The starting design was a nanobody directed at an Asp23/Gls24 family envelope stress response protein from Chloroflexota.

Target sequence: MLGTSEGIQETIPGRIIVAPQVLRDIVHQTIAQIPGVARLAAARVGPWSLSGGVRLTIIEDRVRIDLALVVRPDVPFREVARQVQEEVARAIRDLTGLEVAAVNVLIADVEVEDRGPSPAPGSSGGA

Starting nanobody: QVQLVESGGGLVQPGGSLRLSCAASGRTFSSSNVGLIAWFRQAPGQGLEAVATIIVIYNKAYYADSVKGRFTISRDNSKNTLYLQMNSLRAEDTAVYYCAAYIRGPTYRWYWGQGTLVTVSS

Folding the sequences together gives this model.
């Protein structure tokens, strides 16, 4: 329940508008802490128009989150996906109070095993 | 249990500046139990717009495109106060401005201030 002060409105409408960029960054910060995730995939994964690998669908006070991930090769990707789903839903609920309708995870790619953190300029693996 | 009180609104000419303050009591803005703290505004006949938001745990601020570069959200933890510095004000910035915080505790909830009116007019 909102405060009972004598403000402009006795009760603010129950709908809370959280800017999409705030939600996107909560997602980014959350998955950055998950060891099995290498990065979010580039935008345009098939019909998924994902700005930075994240698509948010917000209806009233509910949010659906669609993610495209590049995962590390040494971690079971189903476990990574489950952890991402849990942690992202929890973070959104805990930080914003929005209800999370779903967190959908697409494993878009697996990071190619590289030579470690050497200063090799973009080990892109070609086209 | 938590109260938010805005101040600093008023009448100002276009191009002018105002600083809004929001004093919190009961719980601090720097607590690990605080998710978002934000300034919202509502112009006459319009819905609420999130003007500026801090994700507290990340200490990172976000702005609506309409105010980016002109408004700055900040806080002073020693005074338990949230600020909105509004520069280069325009007529379309006229609105009631609300301080709000999402606070985690035994019951997760949003707390709102009473609002402070900002009028930008020649």
């Amino acid at each position: 329940m909102l405060g009972t002060s004598e403000g402009i409105q006795e009760t603010i409408p129950g709908r809370i508008i959280v800017a999409p960029q705030v939600l996107r960054d909560i997602v980014h910060q959350t998955i950055a802490q998950i060891p099995g995730v290498a990065r979010l995939a580039a935008a345009r994964v098939g019909p998924w128009s994902l700005s930075g690998g994240v698509r948010l669908t917000i209806i009233e006070d509910r949010v659906r989150i669609d993610l495209a991930l590049v995962v590390r090769p040494d971690v079971p990707f189903r476990e990574v996906a489950r952890q991402v789903q849990e942690e992202v839903a929890r973070a959104i609920r805990d930080l914003t109070g929005l209800e999370v309708a779903a967190v959908n995870v697409l494993i878009a790619d697996v990071e190619v095993e590289d030579r470690g953190p050497s200063p090799a300029p973009g080990s892109s693996g070609g086209a | 249990q938590v109260q938010l009180v805005e101040s600093g609104g008023g009448l100002v000419q276009p191009g002018g500046s105002l600083r809004l303050s929001c004093a919190a009591s009961g719980r601090t803005f720097s607590s690990s139990n605080v998710g978002l703290i934000a300034w919202f505004r509502q112009a006459p006949g319009q819905g609420l717009e999130a003007v500026a938001t801090i994700i507290v745990i990340y200490n990172k601020a976000y702005y609506a495109d309409s105010v980016k570069g002109r408004f700055t959200i900040s806080r002073d933890n020693s005074k338990n106060t949230l600020y909105l510095q509004m520069n280069s004000l325009r007529a379309e910035d006229t609105a009631v401005y609300y301080c709000a915080a999402y606070i985690r505790g035994p019951t997760y909830r949003w707390y709102w201030g009473q609002g402070t009116l900002v009028t930008v007019s020649s």

All structures and outcomes described here were computed, and none was confirmed by experiment. Residues are numbered sequentially along each chain, without an antibody numbering scheme.

The nanobody sat across two mostly helical patches of the target. Its CDR2 lay along the first, where T53, I55, Y58, K60 and Y62 together covered target residues Q21, V22, D25, I26 and Q29. Its CDR3 met the second, target D94 to G97, through Y102, R104 and W110. Binder L36 in CDR1 spanned both patches, while framework residue W112 rested on target I12 and I16. Each mutant was made from the template, meaning the best design so far, and compared with it.

The first mutant carried Y58H, and its predicted affinity was much lower. The CDR2 tyrosine had lain against target I26 and Q29, whereas with histidine the nanobody could not be placed reliably. A smaller, more polar ring may have covered this part of the helix poorly.

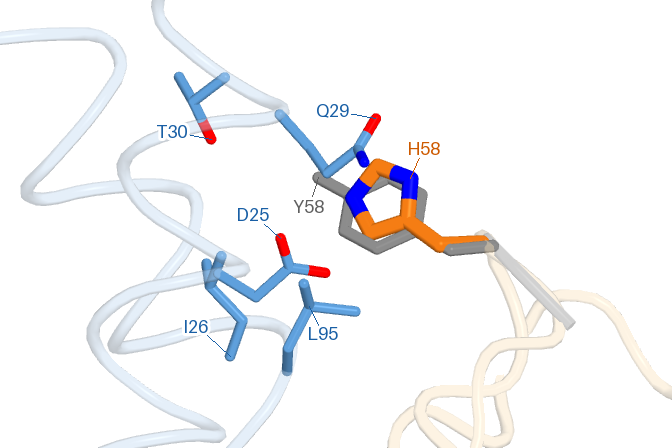
Y58H, with the old side chain in gray, the new one in orange and target residues, including I26 and Q29, in blue. Here and below, any dashes link polar atoms that lie close in one sampled model; some don't hold up in repeat predictions, and the text doesn't count them.

With T53M/Y58Q, computed binding went down sharply. Binder T53 had touched target V22, and no dependable complex emerged once it and Y58 were replaced. Methionine may have crowded V22, and glutamine offered no aromatic face, but their effects could not be separated.

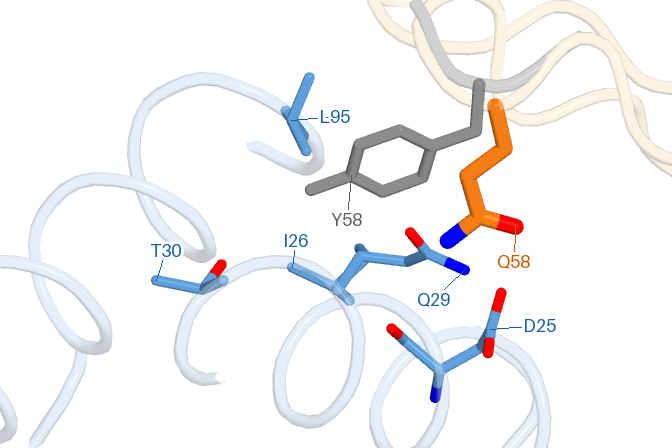
The Y58Q edit beside target I26, Q29 and T30.

Y58L was predicted to impair binding severely. The binding mode became uncertain, leaving no new contacts to interpret. Since leucine is nonpolar, hydrophobicity alone was apparently not enough to replace tyrosine against target I26 and Q29.

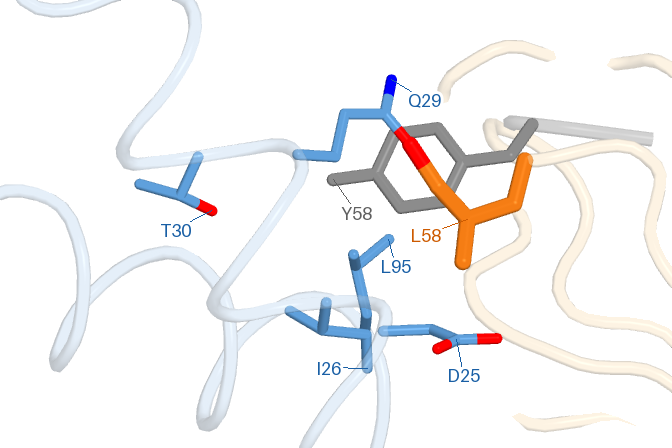
Y58L among target D25, I26, Q29 and T30.

Y102F, in CDR3, raised predicted affinity greatly and became part of the template. Phenylalanine kept the tyrosine's contacts with target L95, T96 and G97 and added one with D94. The edit removed only a hydroxyl, suggesting that this site favored a plain ring, perhaps because burying a polar group without a good partner is costly.

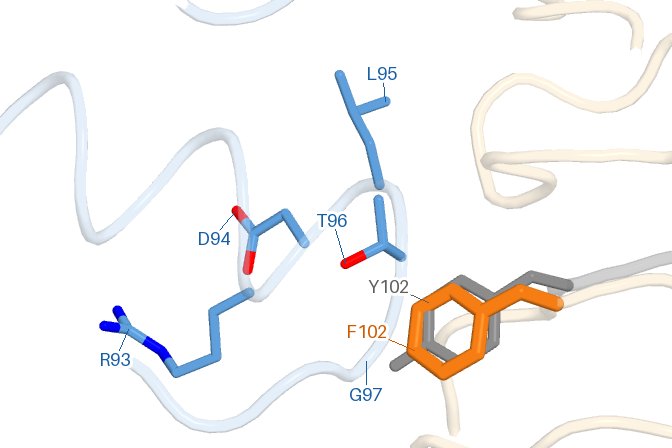
Y102F against the target stretch from R93 to G97.

G35V, in CDR1, was predicted to be very harmful. The glycine had only grazed target D94 and L95, yet the valine mutant had no convincing placement. Glycine takes little room and permits unusual backbone angles, and either property could have mattered next to binder L36.

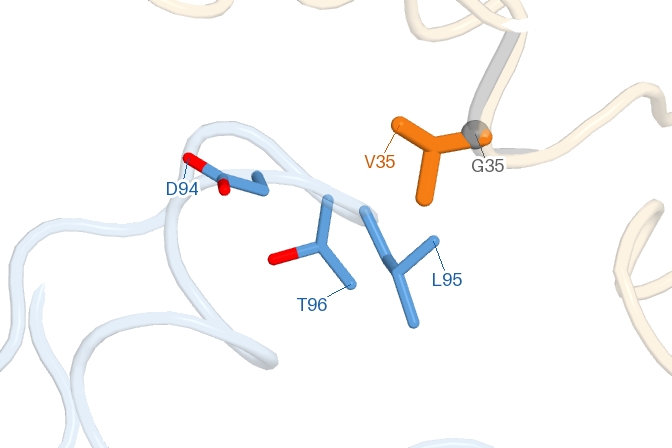
G35V near target D94, L95 and T96.

The CDR2 edit K60Y made computed binding fall steeply. Lysine had formed a salt bridge with target D25. Tyrosine cannot supply that positive charge, which was a plausible cause, although the mutant's structure was too uncertain to confirm it.

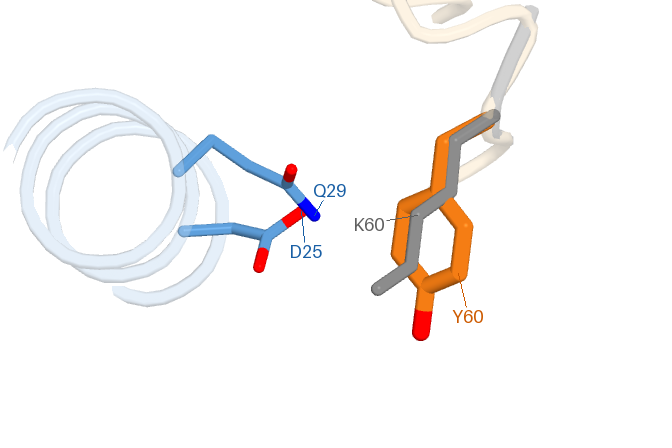
K60Y with target D25 and Q29.

For Y62N, predicted affinity was lower. The CDR2 tyrosine had covered target Q21, V22 and D25 and hydrogen-bonded to D25, while asparagine reached only Q21 and V22. The nanobody also shifted, losing the backbone hydrogen bonds from its L36 to target L95 and its Y63 to target Q21, along with the contact of its F102 with target D94. A larger side chain here probably helped seat the whole interface.

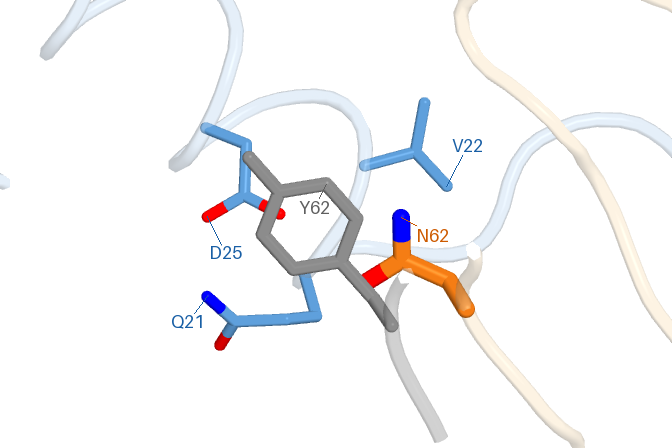
Y62N facing target Q21, V22 and D25.

The double mutant G35V/R104Q was predicted to bind far more weakly. In the template, R104 of CDR3 had leaned on target D94, but the mutant gave no trustworthy arrangement. Because G35V had been very damaging alone, this said little about glutamine at binder position 104.

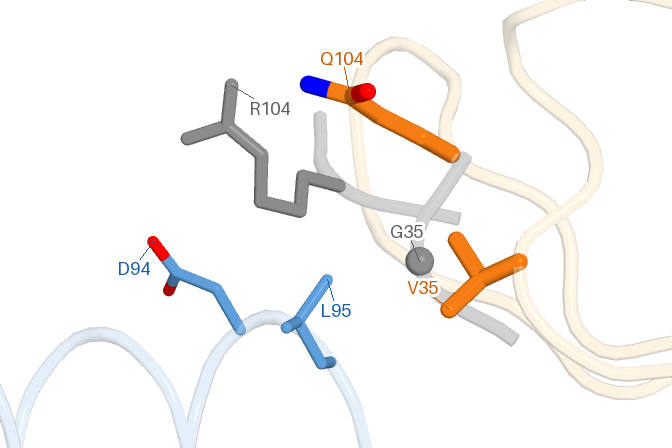
G35V and R104Q alongside target D94 and L95.

L36Y brought computed binding down a long way. Leucine had nestled against target V18, V22 and T96, with its backbone hydrogen-bonded to that of L95. No clear docking survived the edit, possibly because tyrosine was too long and polar for the space between the two patches.

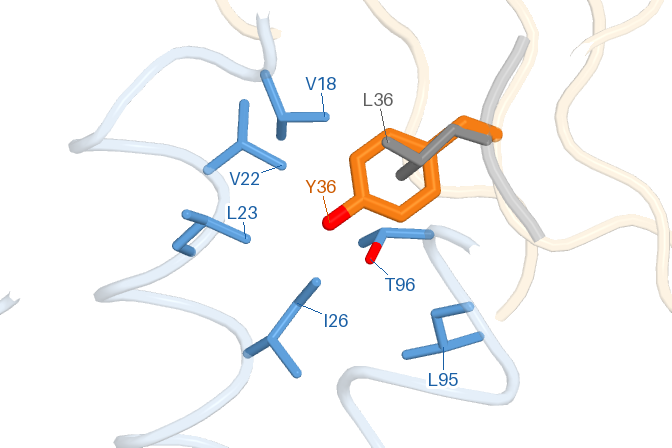
L36Y amid target V18, V22, L95 and T96.

Y58L, now made on the template containing F102, was again predicted to be very harmful. Tyrosine's contact in this template was with target Q29, and leucine once more left the complex unresolved. The gain in CDR3 evidently did not compensate for this change in CDR2.

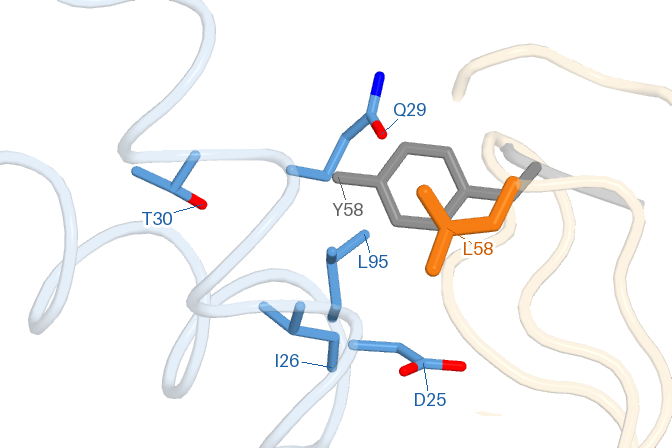
Y58L near target I26, Q29 and L95.

Y58F lowered predicted affinity. Phenylalanine held on to target Q29 and also touched I26, so the contacts did not explain the loss. The drop was smaller than with histidine or leucine, suggesting that the six-membered ring did much of the work and the hydroxyl added something further.

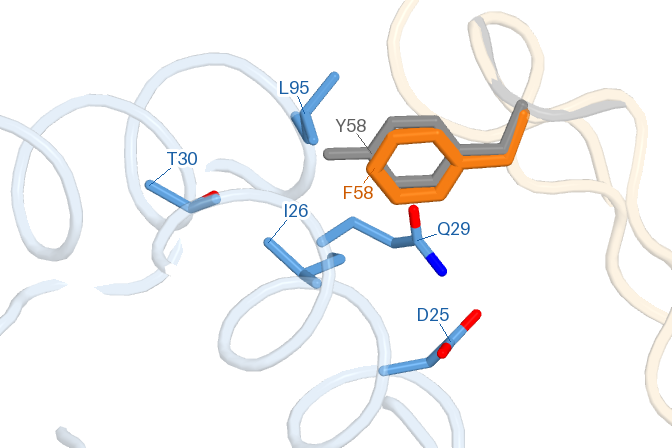
Y58F next to target I26, Q29 and T30.

I57V, in CDR2, was predicted to be harmless, leaving binding about the same. Valine touched target L95 as isoleucine had, so the extra carbon seemed dispensable. A salt bridge appeared elsewhere, between binder R109 and target E10, without a net benefit, and the template kept I57.

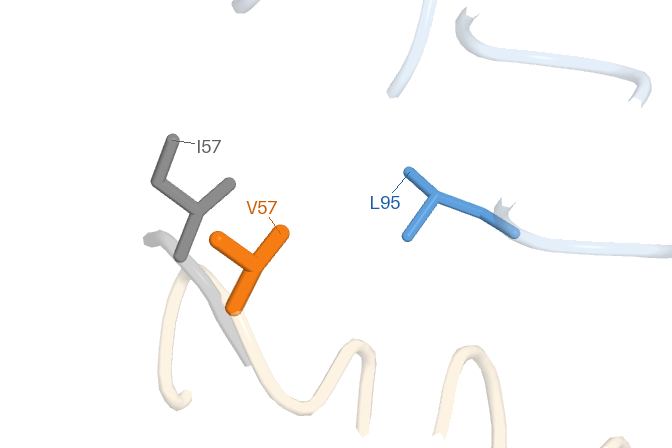
I57V beside target L95.

With L36V/Y58S, predicted affinity was far lower. Both edits shortened binder side chains, one facing target V18, V22 and T96 and the other Q29, and no reliable binding mode remained. Lost packing was a likely cause, though the share due to each edit was unknown.

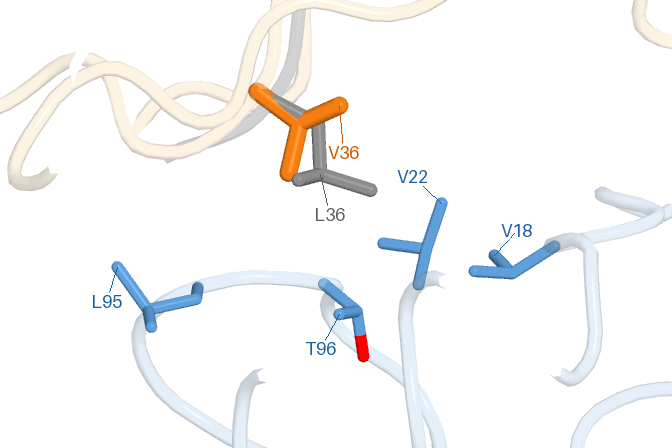
The L36V edit with target V18, V22, L95 and T96.

Y108G, in CDR3, made computed binding go up and was carried forward. Tyrosine had rested on target D94, whereas glycine made no lasting contact with the target. Meanwhile, binder R104 moved its packing from target D94 to L95. Removing the bulky ring may have let the loop settle more favorably, so a residue that touches the target is not necessarily helping.

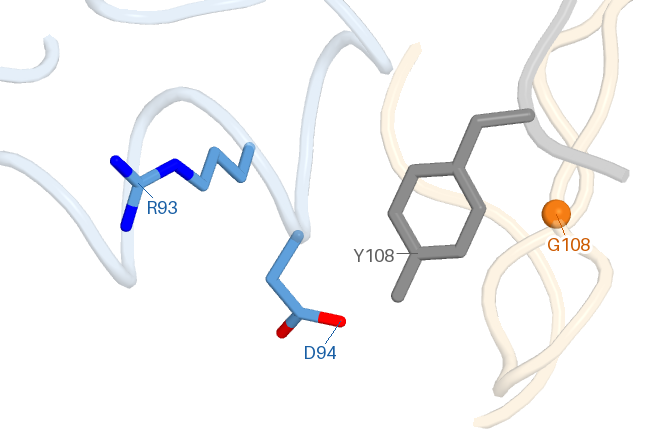
Y108G near target R93 and D94.

Y62M/F102H was predicted to impair binding greatly. Methionine still touched target Q21, V22 and D25 but lacked the hydrogen bond to D25. Histidine stayed against target L95, T96 and G97 and even hydrogen-bonded to the backbone of L95 and G97. However, the nanobody shifted, and its L36 lost the backbone bond to target L95. The new polar bonds may not have repaid the loss of two six-membered rings, though neither edit could be blamed alone.

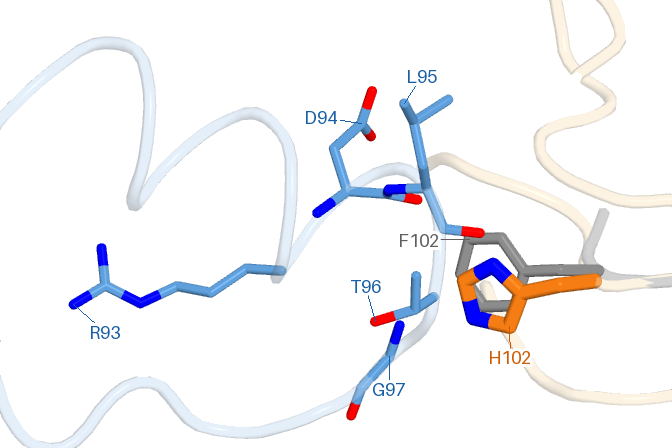
The F102H edit by target L95, T96 and G97.

Computed binding dropped heavily with Y58A. In the current template the tyrosine touched both target I26 and Q29, and cutting it to a methyl group left the nanobody without a credible position. This fitted the apparent need for a large aromatic side chain there.

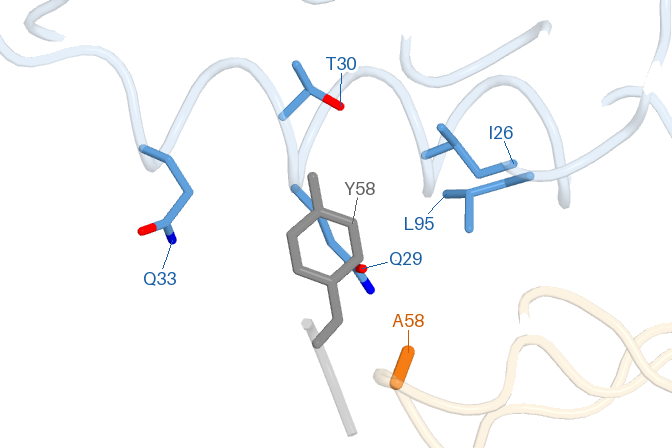
Y58A opposite target I26, Q29, T30 and Q33.

The CDR2 pair I55L/Y62F was predicted to be helpful, and both edits entered the template. Isoleucine had touched target V22 and I26, while leucine met D25 and I26. Phenylalanine preserved the packing against target Q21, V22 and D25 without the hydrogen bond, suggesting that the ring mattered more than its hydroxyl. Elsewhere, binder W110 gained a contact with target Q9 and binder W112 with target I8, although the backbone bond from binder L36 to target L95 was lost. Neither edit was tested alone, so the credit belonged to the pair.

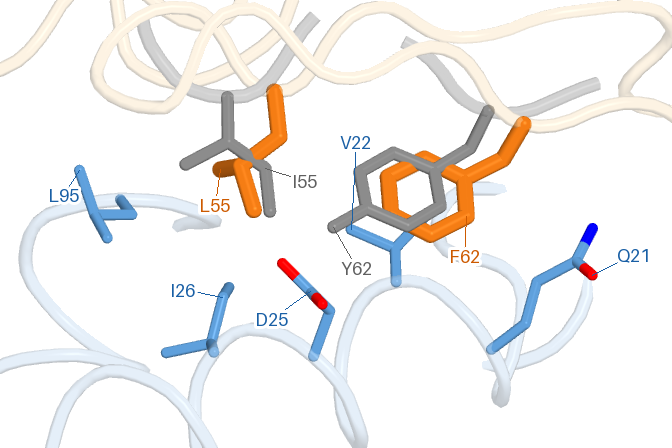
I55L and Y62F along target Q21, V22, D25 and I26.

The best design overall was I55L/Y62F/Y102F/Y108G, with a confidently modelled interface and a far higher predicted affinity than the start.

Final nanobody: QVQLVESGGGLVQPGGSLRLSCAASGRTFSSSNVGLIAWFRQAPGQGLEAVATILVIYNKAFYADSVKGRFTISRDNSKNTLYLQMNSLRAEDTAVYYCAAFIRGPTGRWYWGQGTLVTVSS

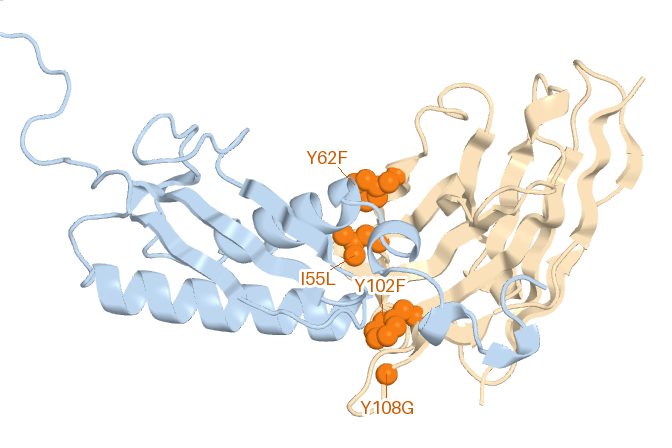
The whole final complex, with the target in pale blue, the binder in pale orange and the side chains that differ from the start as orange spheres.

Taken together, the predictions favored a binder that covered both target patches with well-fitted nonpolar and aromatic side chains, supported by positive charges. Along the helix bearing target Q21 to Q29, that meant tyrosine at binder position 58, lysine at 60 to pair with target D25, and an aromatic ring at 62, best as phenylalanine together with leucine at 55. Between the patches, they favored leucine at binder position 36 beside glycine at 35, while position 57 accepted isoleucine or valine. Against target D94 to G97, they favored phenylalanine at binder position 102 and glycine at 108. In the final model, binder R104 also formed a salt bridge with target D94, and binder W110 hydrogen-bonded to the backbone of target T96.

The binder changes to avoid, by these predictions, were added bulk at 35 or 36, replacing the tyrosine at 58, giving up the charge at 60 and placing a small polar residue at 62. Tyrosine hydroxyls had to be judged site by site, since removing one raised predicted affinity at 102 and lowered it at 58.